The target was excisionase from Burkholderia.

Target sequence: MNLIETAIATAGGITAFTKALNARIEKPVTYQAVRKWAAKGHLPRTEWTGETHYAAAIESITDQKVAKIDLLASLPGTSL

Starting binder sequence: SNELAKKFIEKTDAALAAAGEDDEGTGPLTKKFSVEELNAAYEAIDNGTITNEIAEIIERIVDAL

Computed backbone of the complex, before any changes:
Amino acid sequence: MNLIETAIATAGGITAFTKALNARIEKPVTYQAVRKWAAKGHLPRTEWTGETHYAAAIESITDQKVAKIDLLASLPGTSL
Amino acid sequence: SNELAKKFIEKTDAALAAAGEDDEGTGPLTKKFSVEELNAAYEAIDNGTITNEIAEIIERIVDAL
């Protein structure tokens, strides 16, 4: 299970996760966006540019069980 | 209906996959529709609670994609 899938499971499923996430970020995201992150196993590139702060919100949602530093250490598509 | 719900999921997932570099939910979907509309439709489909008002929203989105 990747870190995004772990965070979703920790929050109690995709609906609970996405609602909790949207309560903590300025610009809410769609369920489709969250499904895409879970499938890819990493957050969007805007996390690394500093435009978005999903990793910090996820750390808070999971009560630090999924850490911001570990989410940002994930690399897109490395095994493919 | 079940067919409309399937089209909604397929077309919205395809639109976001086609966007490629922008996965945050601000891509092509949110240029035309609010996050609130998209998420209300998704939740209604997931919960099996599609009202006439939600069905109209879903139809508009599917027809636009």

All structures and binding changes were predicted by a computational model rather than measured.

## Step 1: D13T, A17V, V35L

According to the prediction, D13T, A17V and V35L made the binder far worse at holding the target, and the starting design remained the baseline. D13 had formed a salt bridge with target R35, A17 had grazed target K36, and V35 in helix 3 had rested against target P28 and T30. The variant could not be placed reliably on the target, so a lost charge pair or crowding by leucine remained only possible explanations.

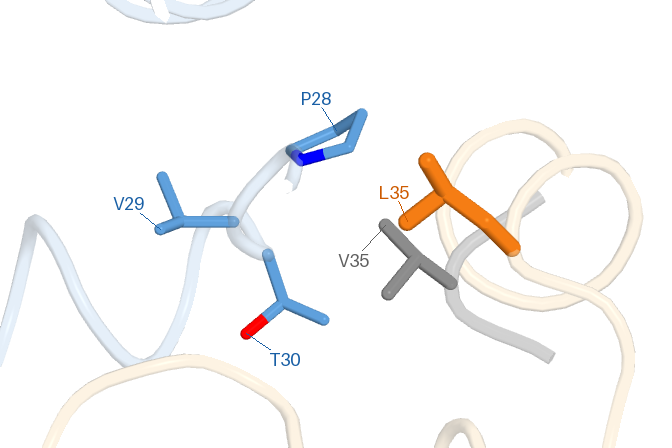
V35L beside target P28, V29 and T30, with the old side chain in gray, the new one in orange and target residues in blue. In every panel, a dashed line is a polar contact in that particular model; only those that persist from model to model count as bonds in the text.

## Step 2: E21D, T26D, D63N

E21D, T26D and D63N likely made a tighter binder, and all three entered the baseline. In helix 2, T26 had only brushed target K27, whereas D26 hydrogen-bonded to the backbone and side chain of target T30 and lay against that residue and target A33. D21 just reached target R45, and position 63 stayed out of contact. The hydrogen-bond-accepting carboxylate of D26 was the most plausible contributor, although it was not tested alone.

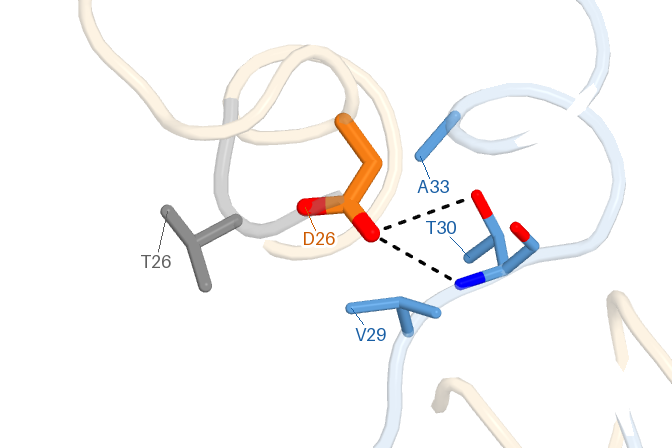
T26D near target V29, T30 and A33, with the old binder laid onto the new pose.

## Step 3: D13Q, L16A, E43D

In a word, the predicted result of D13Q, L16A and E43D was worse, and they were dropped. Q13 replaced the salt bridge to target R35 with hydrogen bonds to that arginine and the backbone of target Q32. D43 still engaged target Y31 but lacked the salt bridge E43 had made with target K19, while A16 kept the leucine's contacts. The loss of charge pairing may have outweighed the added hydrogen bonds.

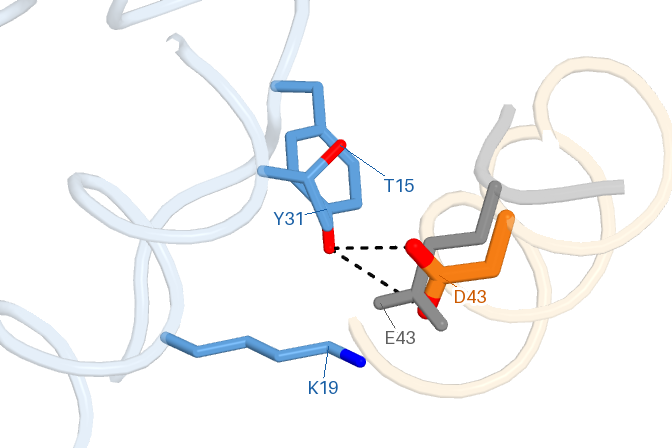
E43D with target T15, K19 and Y31.

## Step 4: D13G, G20E, D26N

With D13G, G20E and D26N, modelled binding appeared diminished, and the baseline stood. G13 gave up the salt bridge to target R35, and E20 in the loop found no steady partner. N26 preserved the hydrogen bonds to target T30, though its packing shifted to target V29. Removing the acid at 13, and putting a flexible glycine in helix 1, offered a plausible explanation.

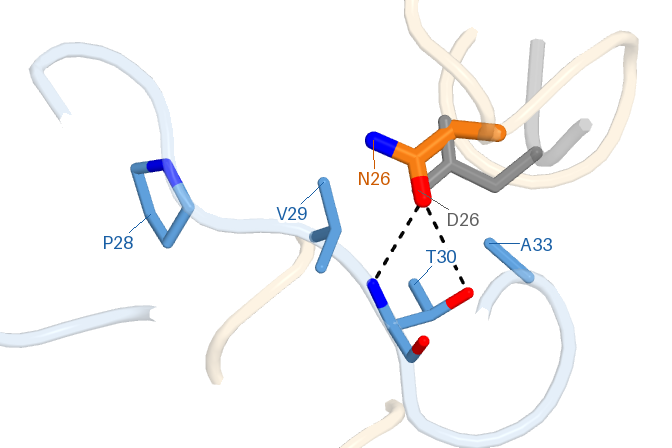
D26N with target P28, V29, T30 and A33.

## Step 5: N39G

The N39G variant's affinity was estimated to be lower than the baseline's, and the edit was not kept. From helix 3, N39 had hydrogen-bonded to the backbone of target V29 and Y31. Glycine, with no amide side chain to offer, only skimmed target Y31 and Q32, and binder T12 and L16 lost their hold on target Q32. The asparagine therefore seemed to help position the binder against the target's main chain.

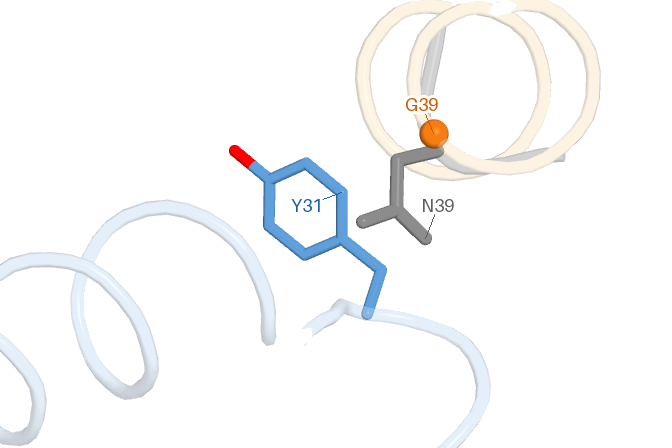
N39G beside target Y31, with the old binder laid onto the new pose.

## Step 6: L29Y, Y42V, E43L

Relative to the baseline, L29Y, Y42V and E43L made a far poorer predicted binder and were discarded. Y42 had lain against target I14, Y31 and R35 and hydrogen-bonded to the arginine, but the small V42 reached only target Y31. L43 could form neither the salt bridge to target K19 nor the hydrogen bond to target Y31, and Y29 met target Q32 more lightly than leucine had. This patch appeared to need reach and polar groups that aliphatic side chains lacked.

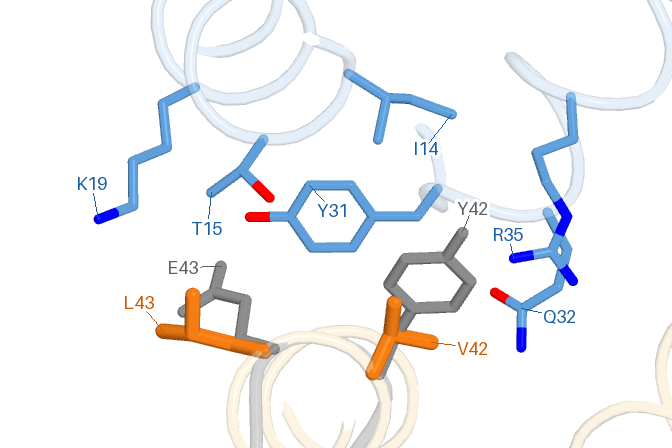
Y42V and E43L with target I14, T15, K19, Y31, Q32 and R35.

## Step 7: D21G, D22E, E43D

The prediction had D21G, D22E and E43D leaving the binder worse at holding the target, so none was retained. In the loop, G21 gained a backbone hydrogen bond with target K36, and E22 made only glancing contacts. D43 kept the salt bridge to target K19 but lost target Y31, the reverse of step 3. Aspartate may have been too short to serve both partners.

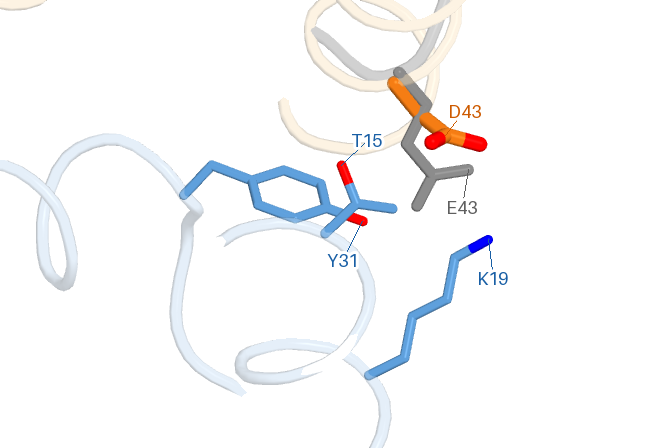
E43D alongside target T15, K19 and Y31.

## Step 8: L16A

L16A alone was predicted to make a tighter binder and joined the baseline. Like leucine, A16 in helix 1 sat against target Q32 and made a backbone hydrogen bond with target K36, so the contacts did not explain the gain. The result did suggest that the loss in step 3 had come from the accompanying edits.

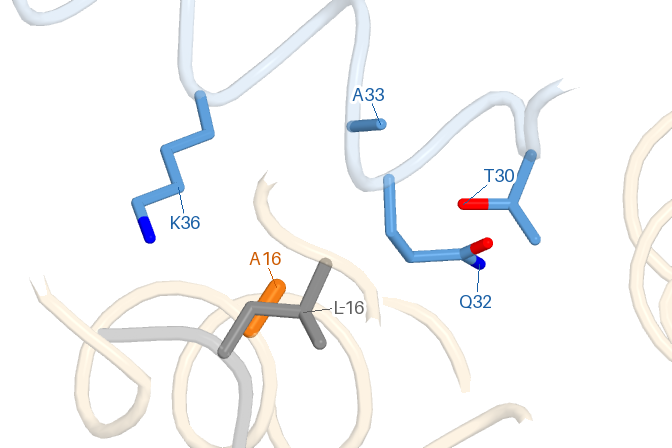
L16A with target T30, Q32, A33 and K36.

## Step 9: D23E

The computed effect of D23E was, in a word, neutral, and the baseline kept D23. This loop aspartate had brushed target K36 and P44, and glutamate brushed only the latter, while binder E24 ceased to lean on target Y54. Neither acid at 23 found a firm partner in this setting.

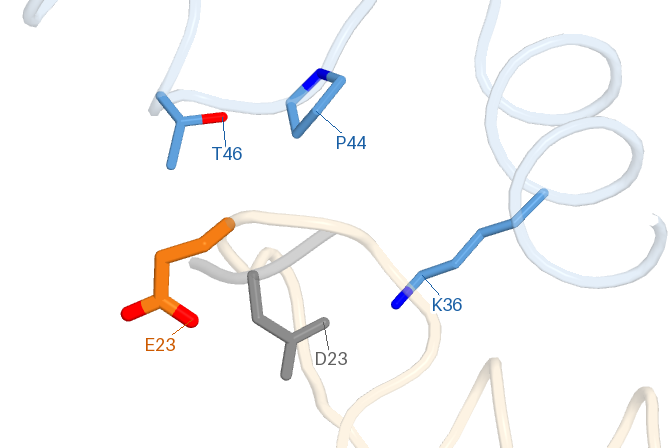
D23E near target K36, P44 and T46.

## Step 10: D21A, V35L, N39E

In the presence of D21A, V35L and N39E, predicted binding appeared greatly diminished, and the edits were dropped. No reliable bound arrangement emerged. In the baseline, D21 had formed a salt bridge with target K40, V35 had fitted against target P28 and T30, and N39 had bonded to the target backbone. Alanine lacked the charge, and glutamate lacked asparagine's hydrogen-bond donor. V35L had also been present in the unplaceable variant of step 1, which made it suspect without isolating it.

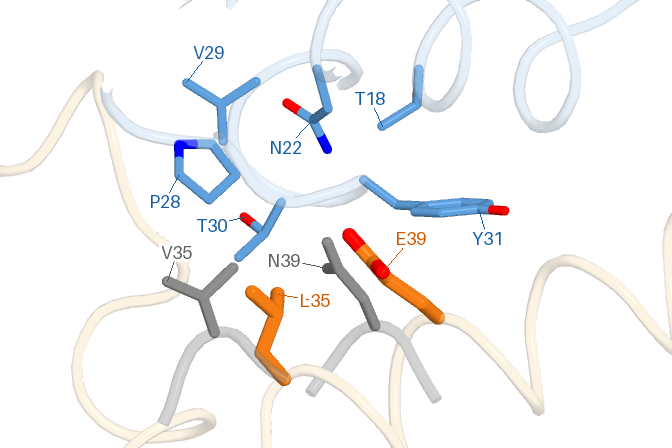
N39E and V35L with target T18, N22, P28, V29, T30 and Y31.

## Step 11: D23E, E24A, E59S

Affinity with D23E, E24A and E59S was estimated to be higher than the baseline's, and all three were carried forward. E23 now formed a salt bridge with target K27 and a backbone hydrogen bond with target T46. A24 nestled against target V29, kept the backbone hydrogen bond with target W37 and added one with target Y54. Binder A19 and G25 gained backbone hydrogen bonds with target K36, although D21 lost its salt bridge to target K40.

Because S59 made no steady contact and D23E alone had been neutral, a reasonable inference was that the small A24 let the loop settle more closely onto the target.

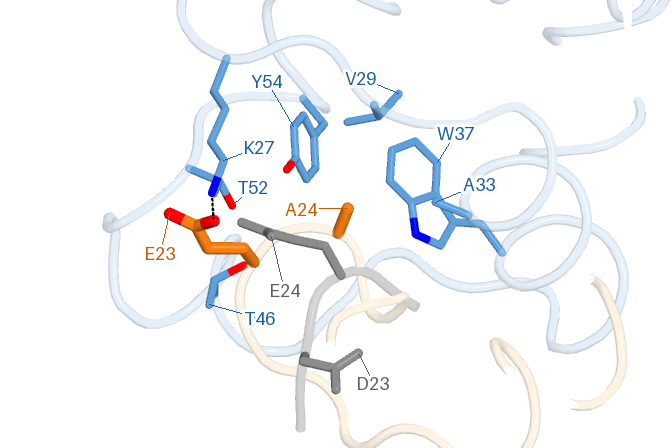
E24A and D23E with target K27, V29, A33, W37, T46, T52 and Y54.

## Step 12: A16D, D26T, E43D

According to the model, A16D, D26T and E43D made the binder far worse at holding the target, and the baseline was unchanged. D16 added a salt bridge with target K36, and D43 maintained the contacts with target Y31. T26, however, lost target T30 and A33 and merely grazed target P28, and binder A19, D21 and E23 each lost an interaction. This was consistent with the role inferred for D26 in step 2, though the larger, charged residue at 16 might also have disturbed the loop.

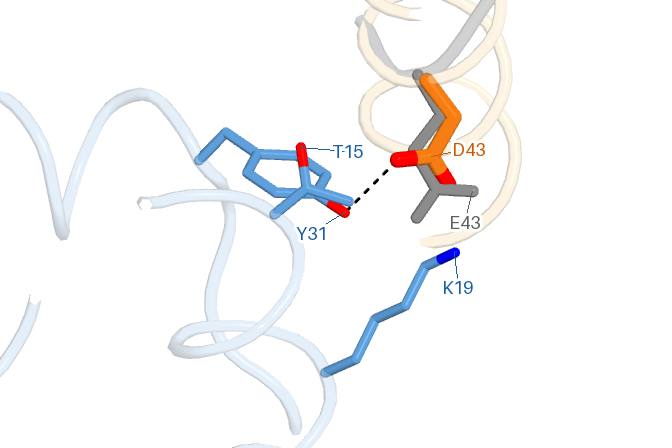
E43D near target T15, K19 and Y31.

## Step 13: F8L, A16G, A24G

F8L, A16G and A24G gave a binder expected to be much looser, and they were set aside. G16 no longer rested on target Q32, and L8 lost the faint contact F8 had made there. G24 gave up both the packing against target V29 and the backbone hydrogen bonds with target W37 and Y54. The alanine methyl groups probably supplied close contact and restrained the backbone in ways glycine could not.

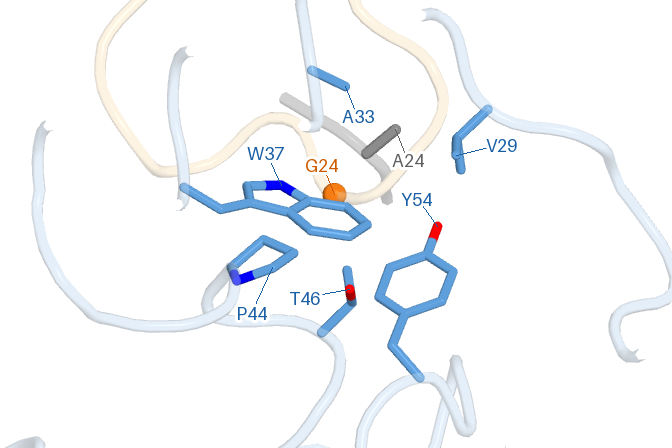
A24G with target V29, A33, W37, P44, T46 and Y54.

## Step 14: A19Q, A24W, T30A

The prediction for the binder edits A19Q, A24W and T30A could be summed up as worse, and none was adopted. W24 lost alanine's contacts and lay only lightly against target P44, T46 and E51, while binder positions 19 and 20 lost their backbone hydrogen bonds with target K36. Binder position 30 remained marginal. The bulky indole may have displaced the loop.

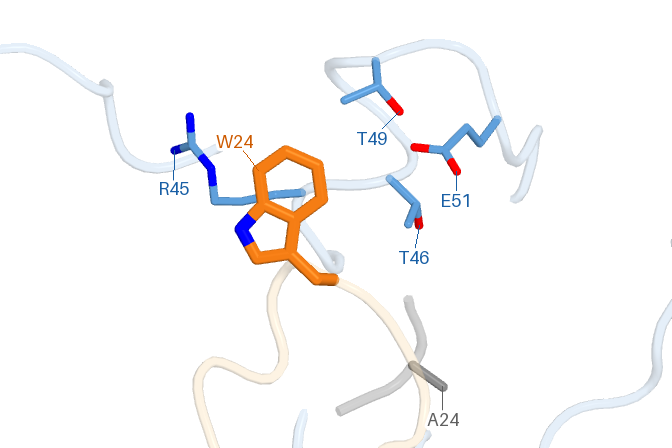
A24W near target R45, T46, T49 and E51, with the old binder laid onto the new pose.

## Step 15: A24V, L29Q, Y42E

With A24V, L29Q and Y42E, computed binding appeared sharply diminished, and the baseline stood. V24 met target T46 instead of alanine's partners, binder D21 and E23 lost interactions, and Q29 lost leucine's contact with target Q32. E42 stayed against target Y31 and gained a salt bridge with target R35 and a hydrogen bond with target Q32. These polar gains apparently could not offset the altered loop and the loss of the leucine and the aromatic ring.

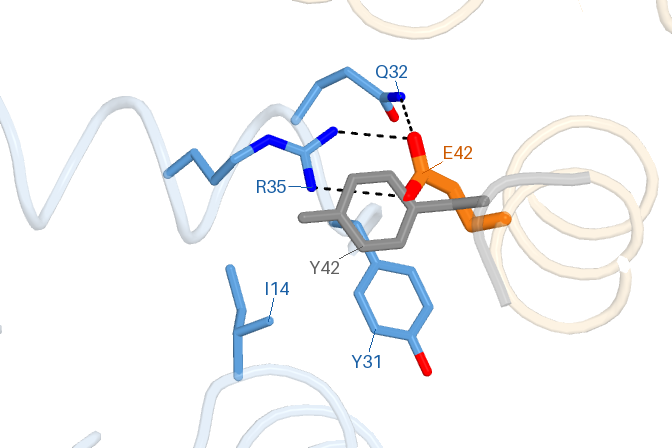
Y42E with target I14, Y31, Q32 and R35.

## Step 16: L38N

The estimated affinity of the L38N variant fell below the baseline's, so leucine was retained. N38 in helix 3 still touched target T30 and added a hydrogen bond to target Q32. The contacts alone did not account for the decline, but the new bond may not have repaid the cost of removing an amide from water at a site suited to a hydrophobic side chain.

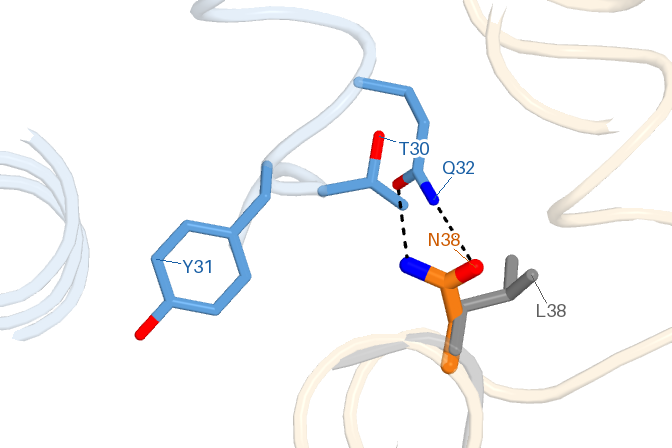
L38N with target T30, Y31 and Q32.

## Step 17: E23K

Relative to the baseline, E23K made a roughly equivalent predicted binder and was not carried forward. K23 lost the salt bridge to target K27 but kept the backbone hydrogen bond with target T46, and binder D21 gained a main-chain hydrogen bond with target R45. Tolerance of a charge reversal suggested that the backbone mattered more here than the side chain.

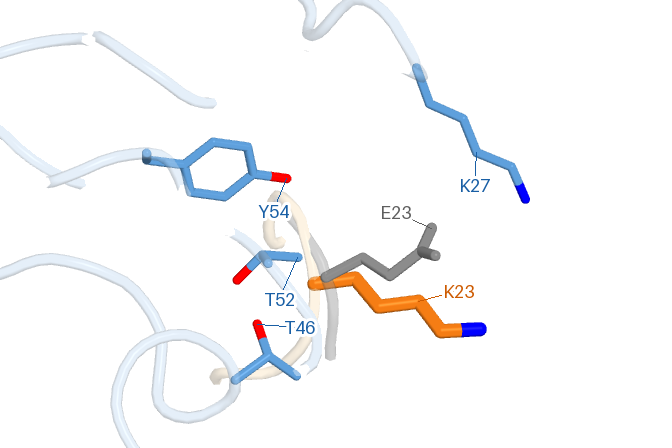
E23K with target K27, T46, T52 and Y54.

## Final design and target preferences

The best design was that of step 11, which carried L16A, E21D, D23E, E24A, T26D, E59S and D63N. It was predicted to bind far better than the starting design, with a confidently modelled interface.

Final binder sequence: SNELAKKFIEKTDAAAAAAGDDEAGDGPLTKKFSVEELNAAYEAIDNGTITNEIAEIISRIVNAL

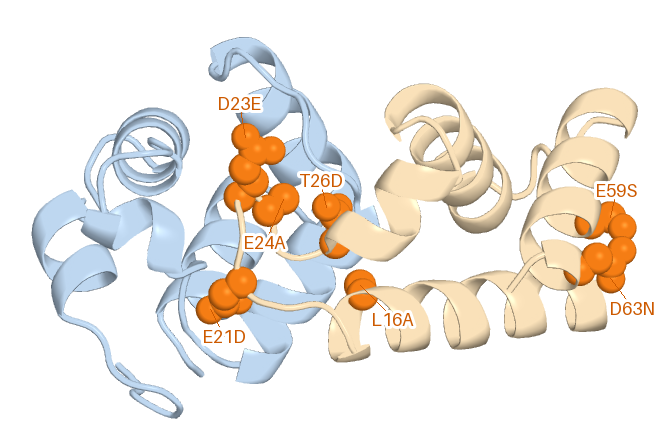
The final complex, with the target in pale blue, the binder in pale orange and side chains that differ from the start as orange spheres.

The predictions favored a binder that gripped the target from P28 to W37. Single edits gave the clearest evidence, supporting asparagine over glycine at 39 for bonding to the target backbone, hydrophobic leucine over asparagine at 38 against target T30, and alanine over leucine at 16. Grouped edits pointed, less certainly, to aspartate at 26 for target T30, an acid at 13 for target R35, tyrosine at 42 across target Y31 and R35, glutamate at 43 for target Y31, and leucine at 29 against target Q32. In the loop, the predictions favored alanine at 24 and backbone hydrogen bonds with target K36, W37, T46 and Y54, while the charge at 23 mattered little.

The changes to avoid, mostly seen in combination, were glycine at 13, 16, 24 or 39, valine or tryptophan at 24, leucine at 35, and a shorter or nonpolar residue at 43. An added salt bridge or hydrogen bond did not ensure better predicted binding, particularly when close packing or the loop's backbone contacts were lost.